The target is the glycine cleavage system H-like protein from Staphylococcus aureus.

Target sequence: MKKLANYLWVEKVGDLYVFSMTPELQDDIGTVGYVEFVSPDEVKVDDEIVSIEASKTVIDVQTPLSGTIIERNTKAEEEPTILNSEKPEENWLFKLDDVDKEAFLALPEA

Starting nanobody, numbered sequentially along the chain: DVQLVESGGGLVQPGGSLRLSCAASGRGFSDYNVGWFRQAPGKEREFIGAISGGNYIKYYALSEYGRFTISRDNSKNTLYLQMNSLRPEDTAVYYCAAAKNIRDPFGLLGDYWGQGTLVTVSS

Modelled complex:
């Protein structure tokens, strides 16, 4: 099941919730040149997770869900343009555990 | 409809900080894209930053990144702009704006505007 949280894909994969870039966000910001993960592992709704500097703008991505980050796409800090990729294995941002399932279900569907 | 009222402007010395507020009235504030613009005398209005509806993406003008922080509190229907390390070049009237359409962060929001609050950075 895949949800849209204002330009991010949010997909439940097994017990984890995966957050990814969308084509709309990629188009809005342009070519990604710098990525920095800025949060601790334990996060609450609206906490800033990652800062992305791109050719058109700088964005701060906040989480729509509380939980525990178990994995970040840290390759993007070394190779920022993977966030412009169409490939799901490249354009993901972080994976969240300990998420309230009802909060996820309340997100808009994609 | 949404109505917007800015506050918090004033005189501040270079290097200082100031926090602007934008109080919104009307339904559905949390669904609006909201942002800050400024206009210095004799200059065109320029984009500072915006927050998408739902509070998930903050956009900043490249020139202002690092000094200014935009935030919103949906329980108070209020948008904020925290300005640090202020310079005389930041002197301008600061406007908040809102729109339902989230498609264009640089052309974001011409639907509803506040009246503006003056910020003067001078020793």
């Amino acid at each position: 099941m895949k949800k849209l949280a204002n330009y991010l894909w949010v997909e439940k994969v097994g017990d984890l919730y995966v957050f990814s870039m969308t084509p709309e966000l990629q188009d809005d910001i342009g070519t990604v040149g710098y990525v920095e993960f800025v949060s601790p592992d334990e996060v609450k709704v609206d906490d800033e997770i990652v800062s992305i500097e791109a050719s058109k703008t700088v964005i701060d991505v906040q989480t729509p869900l509380s939980g525990t980050i178990i994995e970040r796409n840290t390759k993007a800090e070394e190779e920022p343009t993977i966030l412009n990729s169409e490939k799901p294995e490249e354009n993901w941002l972080f994976k969240l555990d300990d998420v309230d399932k009802e909060a996820f279900l309340a997100l808009p569907e994609a | 409809d949404v109505q917007l009222v800015e506050s918090g402007g004033g005189l501040v010395q270079p290097g200082g900080s100031l926090r602007l507020s934008c109080a919104a009235s009307g339904r559905g504030f949390s669904d609006y894209n909201v942002g800050w613009f400024r206009q210095a005398p004799g200059k065109e209005r320029e984009f500072i930053g915006a927050i998408s509806g739902g509070n998930y993406i903050k956009y900043y003008a490249l020139s202002e990144y690092g000094r200014f922080t935009i935030s919103r509190d949906n329980s108070k229907n209020t948008l904020y702009l925290q300005m640090n390390s202020l310079r005389p070049e930041d002197t301008a009237v600061y406007y908040c704006a809102a729109a339902k359409n989230i498609r264009d962060p640089f052309g974001l929001l011409g639907d509803y505007w506040g009246q503006g609050t003056l910020v003067t950075v001078s020793s």

All structures and binding effects here are model predictions, and experiments could show otherwise.

Ser52Arg + Tyr56Val + Tyr59Ala binding outlook: predicted negative. In the starting nanobody's CDR2, Ser52 hydrogen-bonds to target Asn6, Tyr56 lies against target Ala5, Asn6 and Pro64, and Tyr59 rests on target Ile59. The variant cannot be placed reliably on the target. Removing two aromatic rings and crowding a small polar site could each contribute, but the swaps are not separated. The start remains the working design.

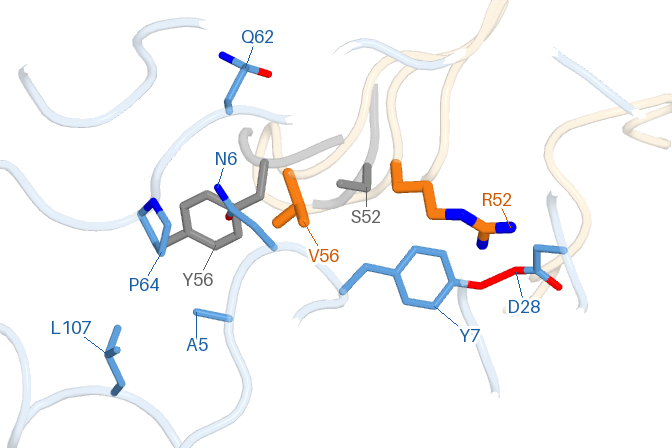
Tyr56Val and Ser52Arg near target Ala5, Asn6, Tyr7, Gln62 and Pro64, with old side chains gray, new ones orange and target residues blue. Here and below, any dashes link polar atoms that lie close in one sampled model; some don't hold up in repeat predictions, and the text doesn't count them.

The verdict on Gly53Ala + Arg103Met is improved predicted binding. Position 53 in CDR2 keeps its backbone hydrogen bond to target Asn6, and position 103 in CDR3 only grazes target Tyr7 and Asp28 with either side chain. The contacts do not explain the gain, and neither swap can be credited alone. Both enter the working design.

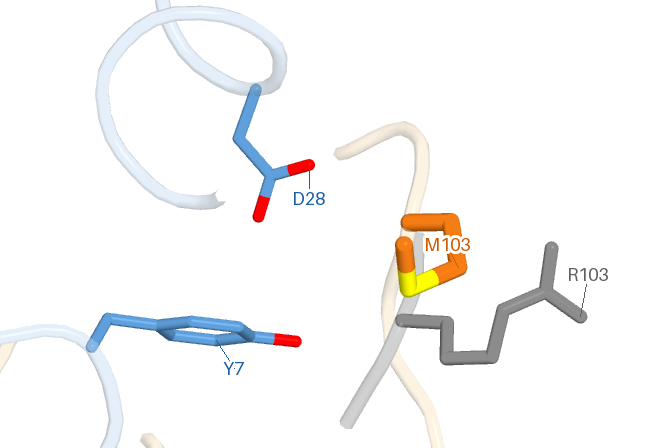
Arg103Met beside target Tyr7 and Asp28.

For Asn55Gly, the computed binding call is about unchanged relative to the working design. Asn55 in CDR2 sits at the edge of contact with target Asp46 and Gln62, so its side chain appears to offer little in this pose. Once it is gone, the backbones of binder Gly54 and Gly55 hydrogen-bond to target Asn6, with no net benefit. Asn55 stays.

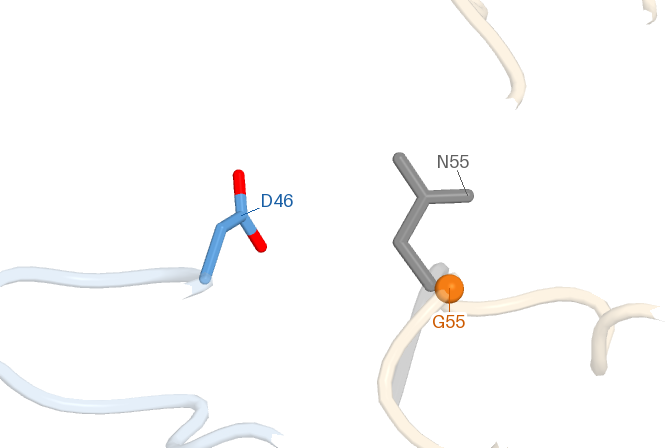
Asn55Gly beside target Asp46.

Annotation for Tyr56Leu + Asn101Arg + Met103Arg: predicted to be strongly affinity-enhancing. Leu56 keeps the main-chain hydrogen bond with target Gln62, while the side-chain contacts shift from target Ala5, Asn6 and Pro64 to target Leu4, Leu8 and Pro64. Next door, binder Asn55 gains hydrogen bonds to target Asp46 and Gln62. Neither CDR3 arginine holds a lasting contact. A better fit of leucine to this aliphatic patch is a plausible reason, although it is not isolated from the other swaps. All three are carried forward, returning position 103 to arginine.

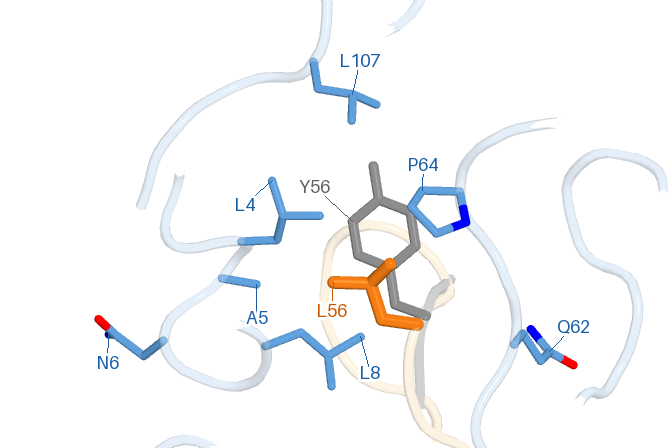
Tyr56Leu among target Leu4, Ala5, Asn6, Leu8, Gln62 and Pro64.

For the Asn55Gly variant of this new working design, predicted affinity declines sharply. Asn55 now hydrogen-bonds to target Asp46 and Gln62, whereas glycine only brushes target Asn6 and Gln62. Binder Gly54 gains a backbone bond to target Asn6 and binder Tyr59 reaches target Ile29, but binder Phe106 leaves target Lys56. The same swap was neutral earlier, which suggests that the amide matters once the pose gives it partners. The swap is dropped.

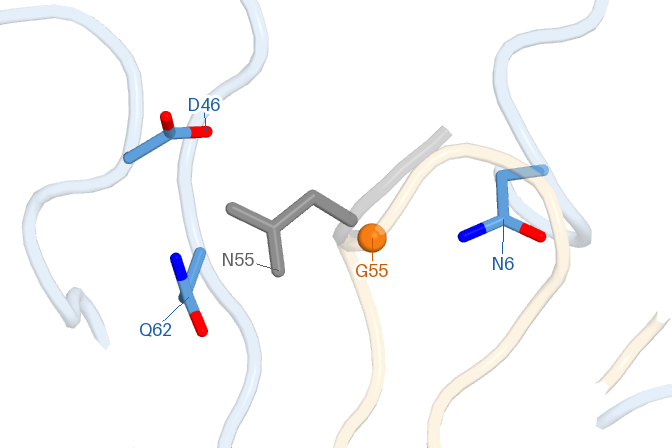
Asn55Gly with target Asn6, Asp46 and Gln62.

Tyr59Thr binding outlook: predicted strongly negative. The ring of Tyr59, in CDR2, lies across target Thr57 and Ile59, and with threonine there is no dependable bound structure. A short, branched side chain probably cannot cover the surface that the ring spans. The working design keeps Tyr59.

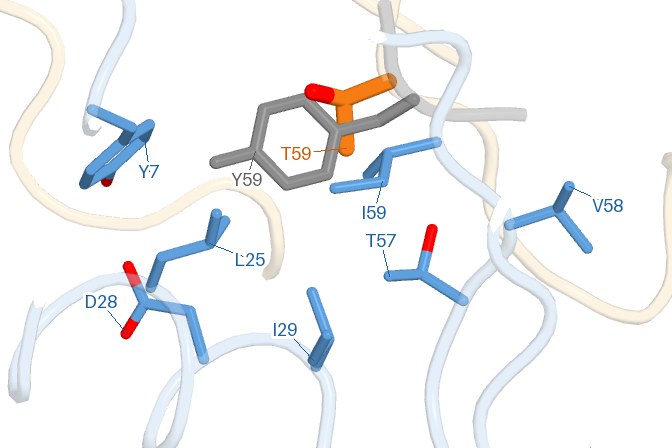
Tyr59Thr facing target Leu25, Ile29, Thr57 and Ile59.

The verdict on Ala53Pro is greatly reduced predicted binding. Ala53 makes only glancing contact with target Ala5. Proline presses against target Asn6 and forms a backbone hydrogen bond to it, but binder Asn55 loses a hydrogen bond to target Gln62. The rigid ring may reshape the CDR2 turn, so that added local contact comes at the cost of a more useful bond nearby. Ala53 stays.

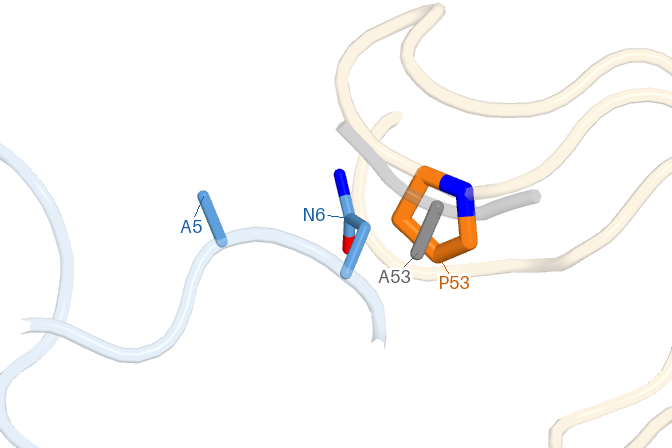
Ala53Pro beside target Ala5 and Asn6.

For Ala53Val + Leu56Val, the computed binding call is roughly level with the working design. Val53 picks up a backbone hydrogen bond to target Asn6. Val56 retains target Leu8 and the main-chain bond with target Gln62, but no longer reaches target Leu4 or Pro64. Either both swaps are tolerated or a gain at one offsets a loss at the other. Neither is kept.

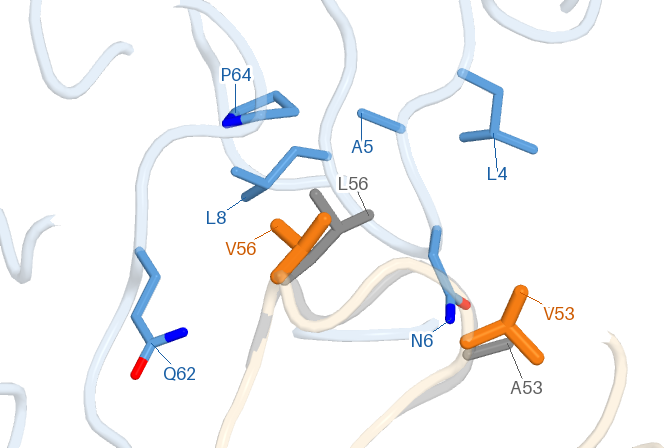
Leu56Val and Ala53Val among target Leu4, Ala5, Asn6, Leu8, Gln62 and Pro64.

Annotation for Asn55Ser: predicted to be strongly affinity-reducing. Asn55 links target Asp46 and Gln62 through hydrogen bonds, and the serine variant finds no convincing placement. Serine is polar too, but its single hydroxyl probably lacks the reach and the separate donor and acceptor groups of the amide. Asn55 is retained.

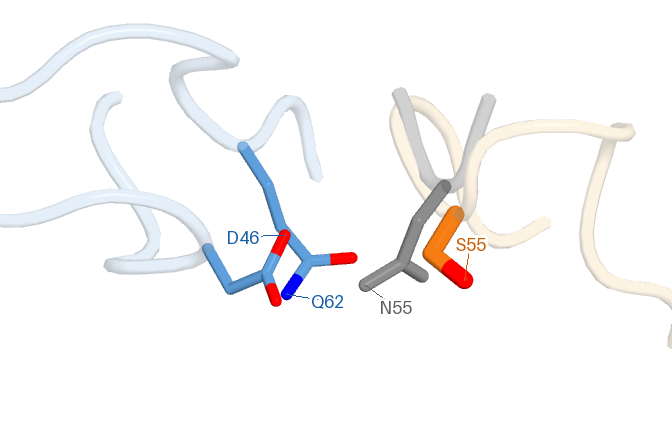
Asn55Ser with target Asp46 and Gln62.

For the Pro105Leu variant, predicted affinity improves. Pro105 in CDR3 skims target Asp28, and leucine has no persistent target contact at all. The differences lie elsewhere: binder Ser52 gains a hydrogen bond to target Asn6, binder Tyr59 meets target Ile29, and the backbone of binder Ile102 bonds to target Tyr7. Meanwhile, binder Ile57 loses target Val61 and binder Phe106 loses target Lys56. The benefit seems indirect, perhaps because removing proline lets the loop settle differently. Leu105 joins the working design.

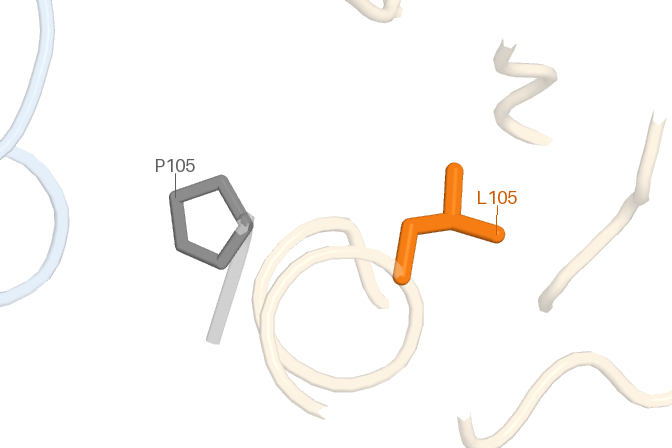
Pro105Leu, with the earlier binder laid onto the new pose and no target residue close enough to draw.

Leu56Lys + Tyr59Pro binding outlook: predicted strongly negative. In the working design, Leu56 touches target Ala5, Asn6 and Pro64, and Tyr59 covers target Leu25, Ile29 and Ile59. The variant yields no trustworthy complex. Lysine brings a charge to a largely nonpolar patch, while proline removes the aromatic ring and may distort the stretch of backbone that pairs with the target. Either could be responsible, and both are dropped.

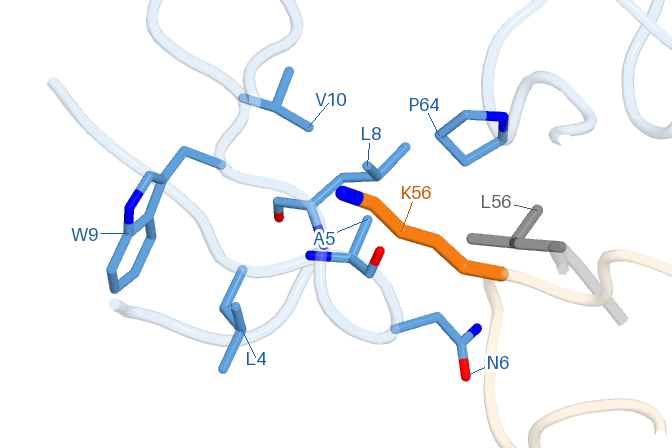
Leu56Lys, with the variant laid onto the earlier design's pose, near target Leu4, Ala5, Asn6, Leu8 and Pro64.

The verdict on Lys58Thr is essentially unchanged predicted binding. This CDR2 position keeps its main-chain hydrogen bond with target Asp60, and threonine hydrogen-bonds to target Gln62 where lysine leaned against it. Three contacts go: the bond from binder Ser52 to target Asn6, the backbone bond from binder Asn55 to target Gln62, and the packing of binder Phe106 against target Asp28. The backbone pairing may matter more here than the side chain. Lys58 stays.

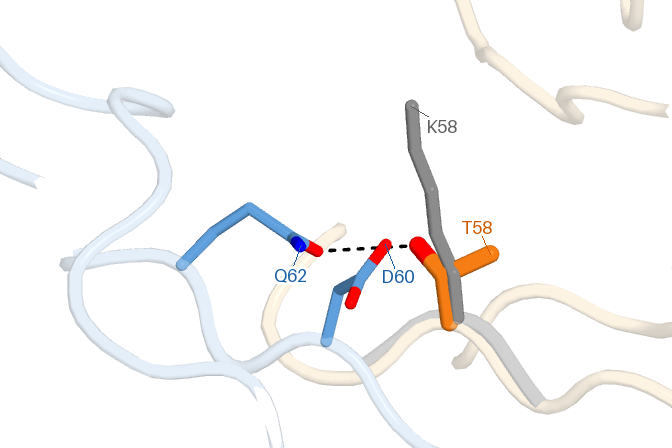
Lys58Thr beside target Asp60 and Gln62.

For Tyr59Thr, now alongside Leu105, the computed binding call is much weakened relative to the working design. Tyr59 here spans target Leu25, Ile29 and Ile59, and threonine again leaves the binding geometry unresolved. The same result in two backgrounds supports a need for a large side chain over this hydrophobic patch. The swap is not kept.

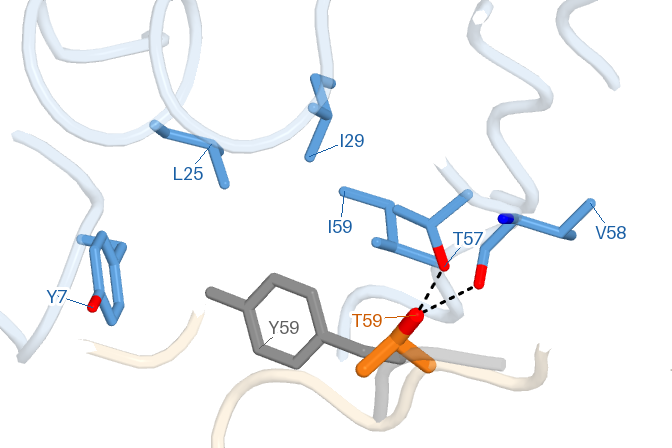
Tyr59Thr among target Tyr7, Leu25, Ile29 and Ile59.

Annotation for Ala53Ser + Tyr59Leu: predicted to be affinity-reducing. Ser53 adds a hydrogen bond to target Asn6, but Leu59 holds only target Ile59, giving up the helical target residues Leu25 and Ile29. Other binder contacts rearrange: Ile57 moves from target Ile59 to target Val61, Phe106 moves from target Asp28 to target Thr57, Tyr60 loses its backbone bond to target Thr57, and Leu62 gains one with target Lys56. Leucine may be only a partial substitute for the ring, though the share of Ser53 is unknown. Neither swap is carried forward.

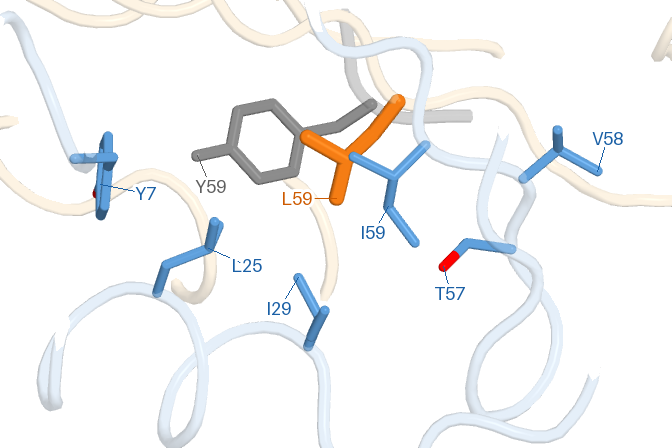
Tyr59Leu facing target Leu25, Ile29, Thr57 and Ile59.

For the Ser52Phe + Lys100Arg variant, predicted affinity declines steeply. Ser52 hydrogen-bonds to target Asn6 and sits against target Tyr7, which Lys100 in CDR3 scarcely reaches. No reliable pose emerges for the variant. Crowding by phenylalanine seems a likelier cause than the conservative swap at the fringe, but the two are not tested apart. The working design is unchanged.

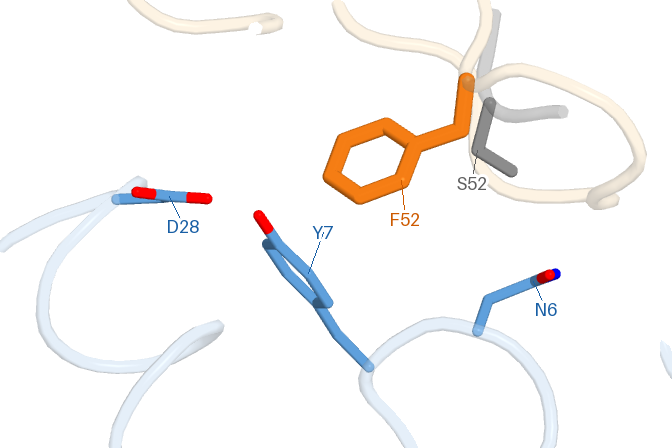
Ser52Phe near target Asn6, Tyr7 and Asp28.

Ser52Asp binding outlook: predicted positive. Aspartate stays against target Tyr7 and gives up serine's hydrogen bond to target Asn6, so that bond appears dispensable. A compact, negatively charged side chain seems to suit the site, although the contacts do not show why it does better. Asp52 enters the working design.

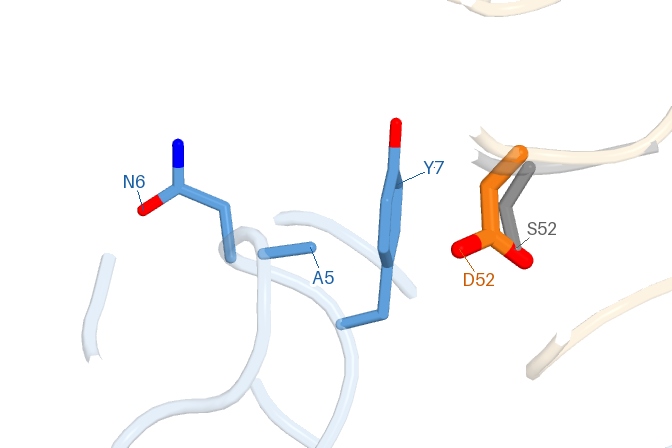
Ser52Asp beside target Ala5, Asn6 and Tyr7.

This working design is the best of the series and is predicted to bind far better than the start, with a confidently modelled interface. It carries Ser52Asp + Gly53Ala + Tyr56Leu + Asn101Arg + Pro105Leu.

Final sequence: DVQLVESGGGLVQPGGSLRLSCAASGRGFSDYNVGWFRQAPGKEREFIGAIDAGNLIKYYALSEYGRFTISRDNSKNTLYLQMNSLRPEDTAVYYCAAAKRIRDLFGLLGDYWGQGTLVTVSS

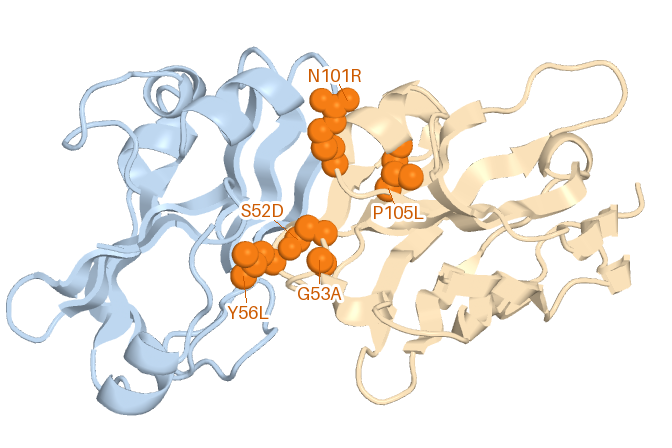
The whole final complex, with the target pale blue, the binder pale orange and side chains that differ from the start as orange spheres.

The predictions favor a binder that lays CDR2 and the adjoining framework along the target strand from Thr57 to Gln62. Binder positions 56, 58 and 60 pair through their backbones with target Gln62, Asp60 and Val58, respectively. The clearest side-chain preferences are Tyr59, whose ring covers target Leu25, Ile29 and Ile59, and Asn55, whose amide bonds to target Asp46 and Gln62. An aliphatic residue appears to suit binder position 56, although it is only ever varied together with other sites. Position 52 does well with a compact polar residue, aspartate ahead of serine. Position 58 accepts threonine as well as lysine, which forms a salt bridge to target Glu48 in the final model.

Around this core, binder Ile57 rests on target Leu25 and Ile59, and framework residues Leu62 and Tyr65 cover target Lys56, Thr57 and Val58. In CDR3, Ile102, Arg103 and Phe106 gather around target Asp28, with the arginine forming a salt bridge, but none of these surrounding residues is tested alone. Leucine is favored over proline at binder position 105, apparently through its effect on the rest of the interface.

The predictions argue against shrinking binder Tyr59, trimming Asn55 once it has partners, and placing proline at position 53. On the weaker evidence of combined swaps, they also disfavor bulky residues at position 52 and lysine at position 56.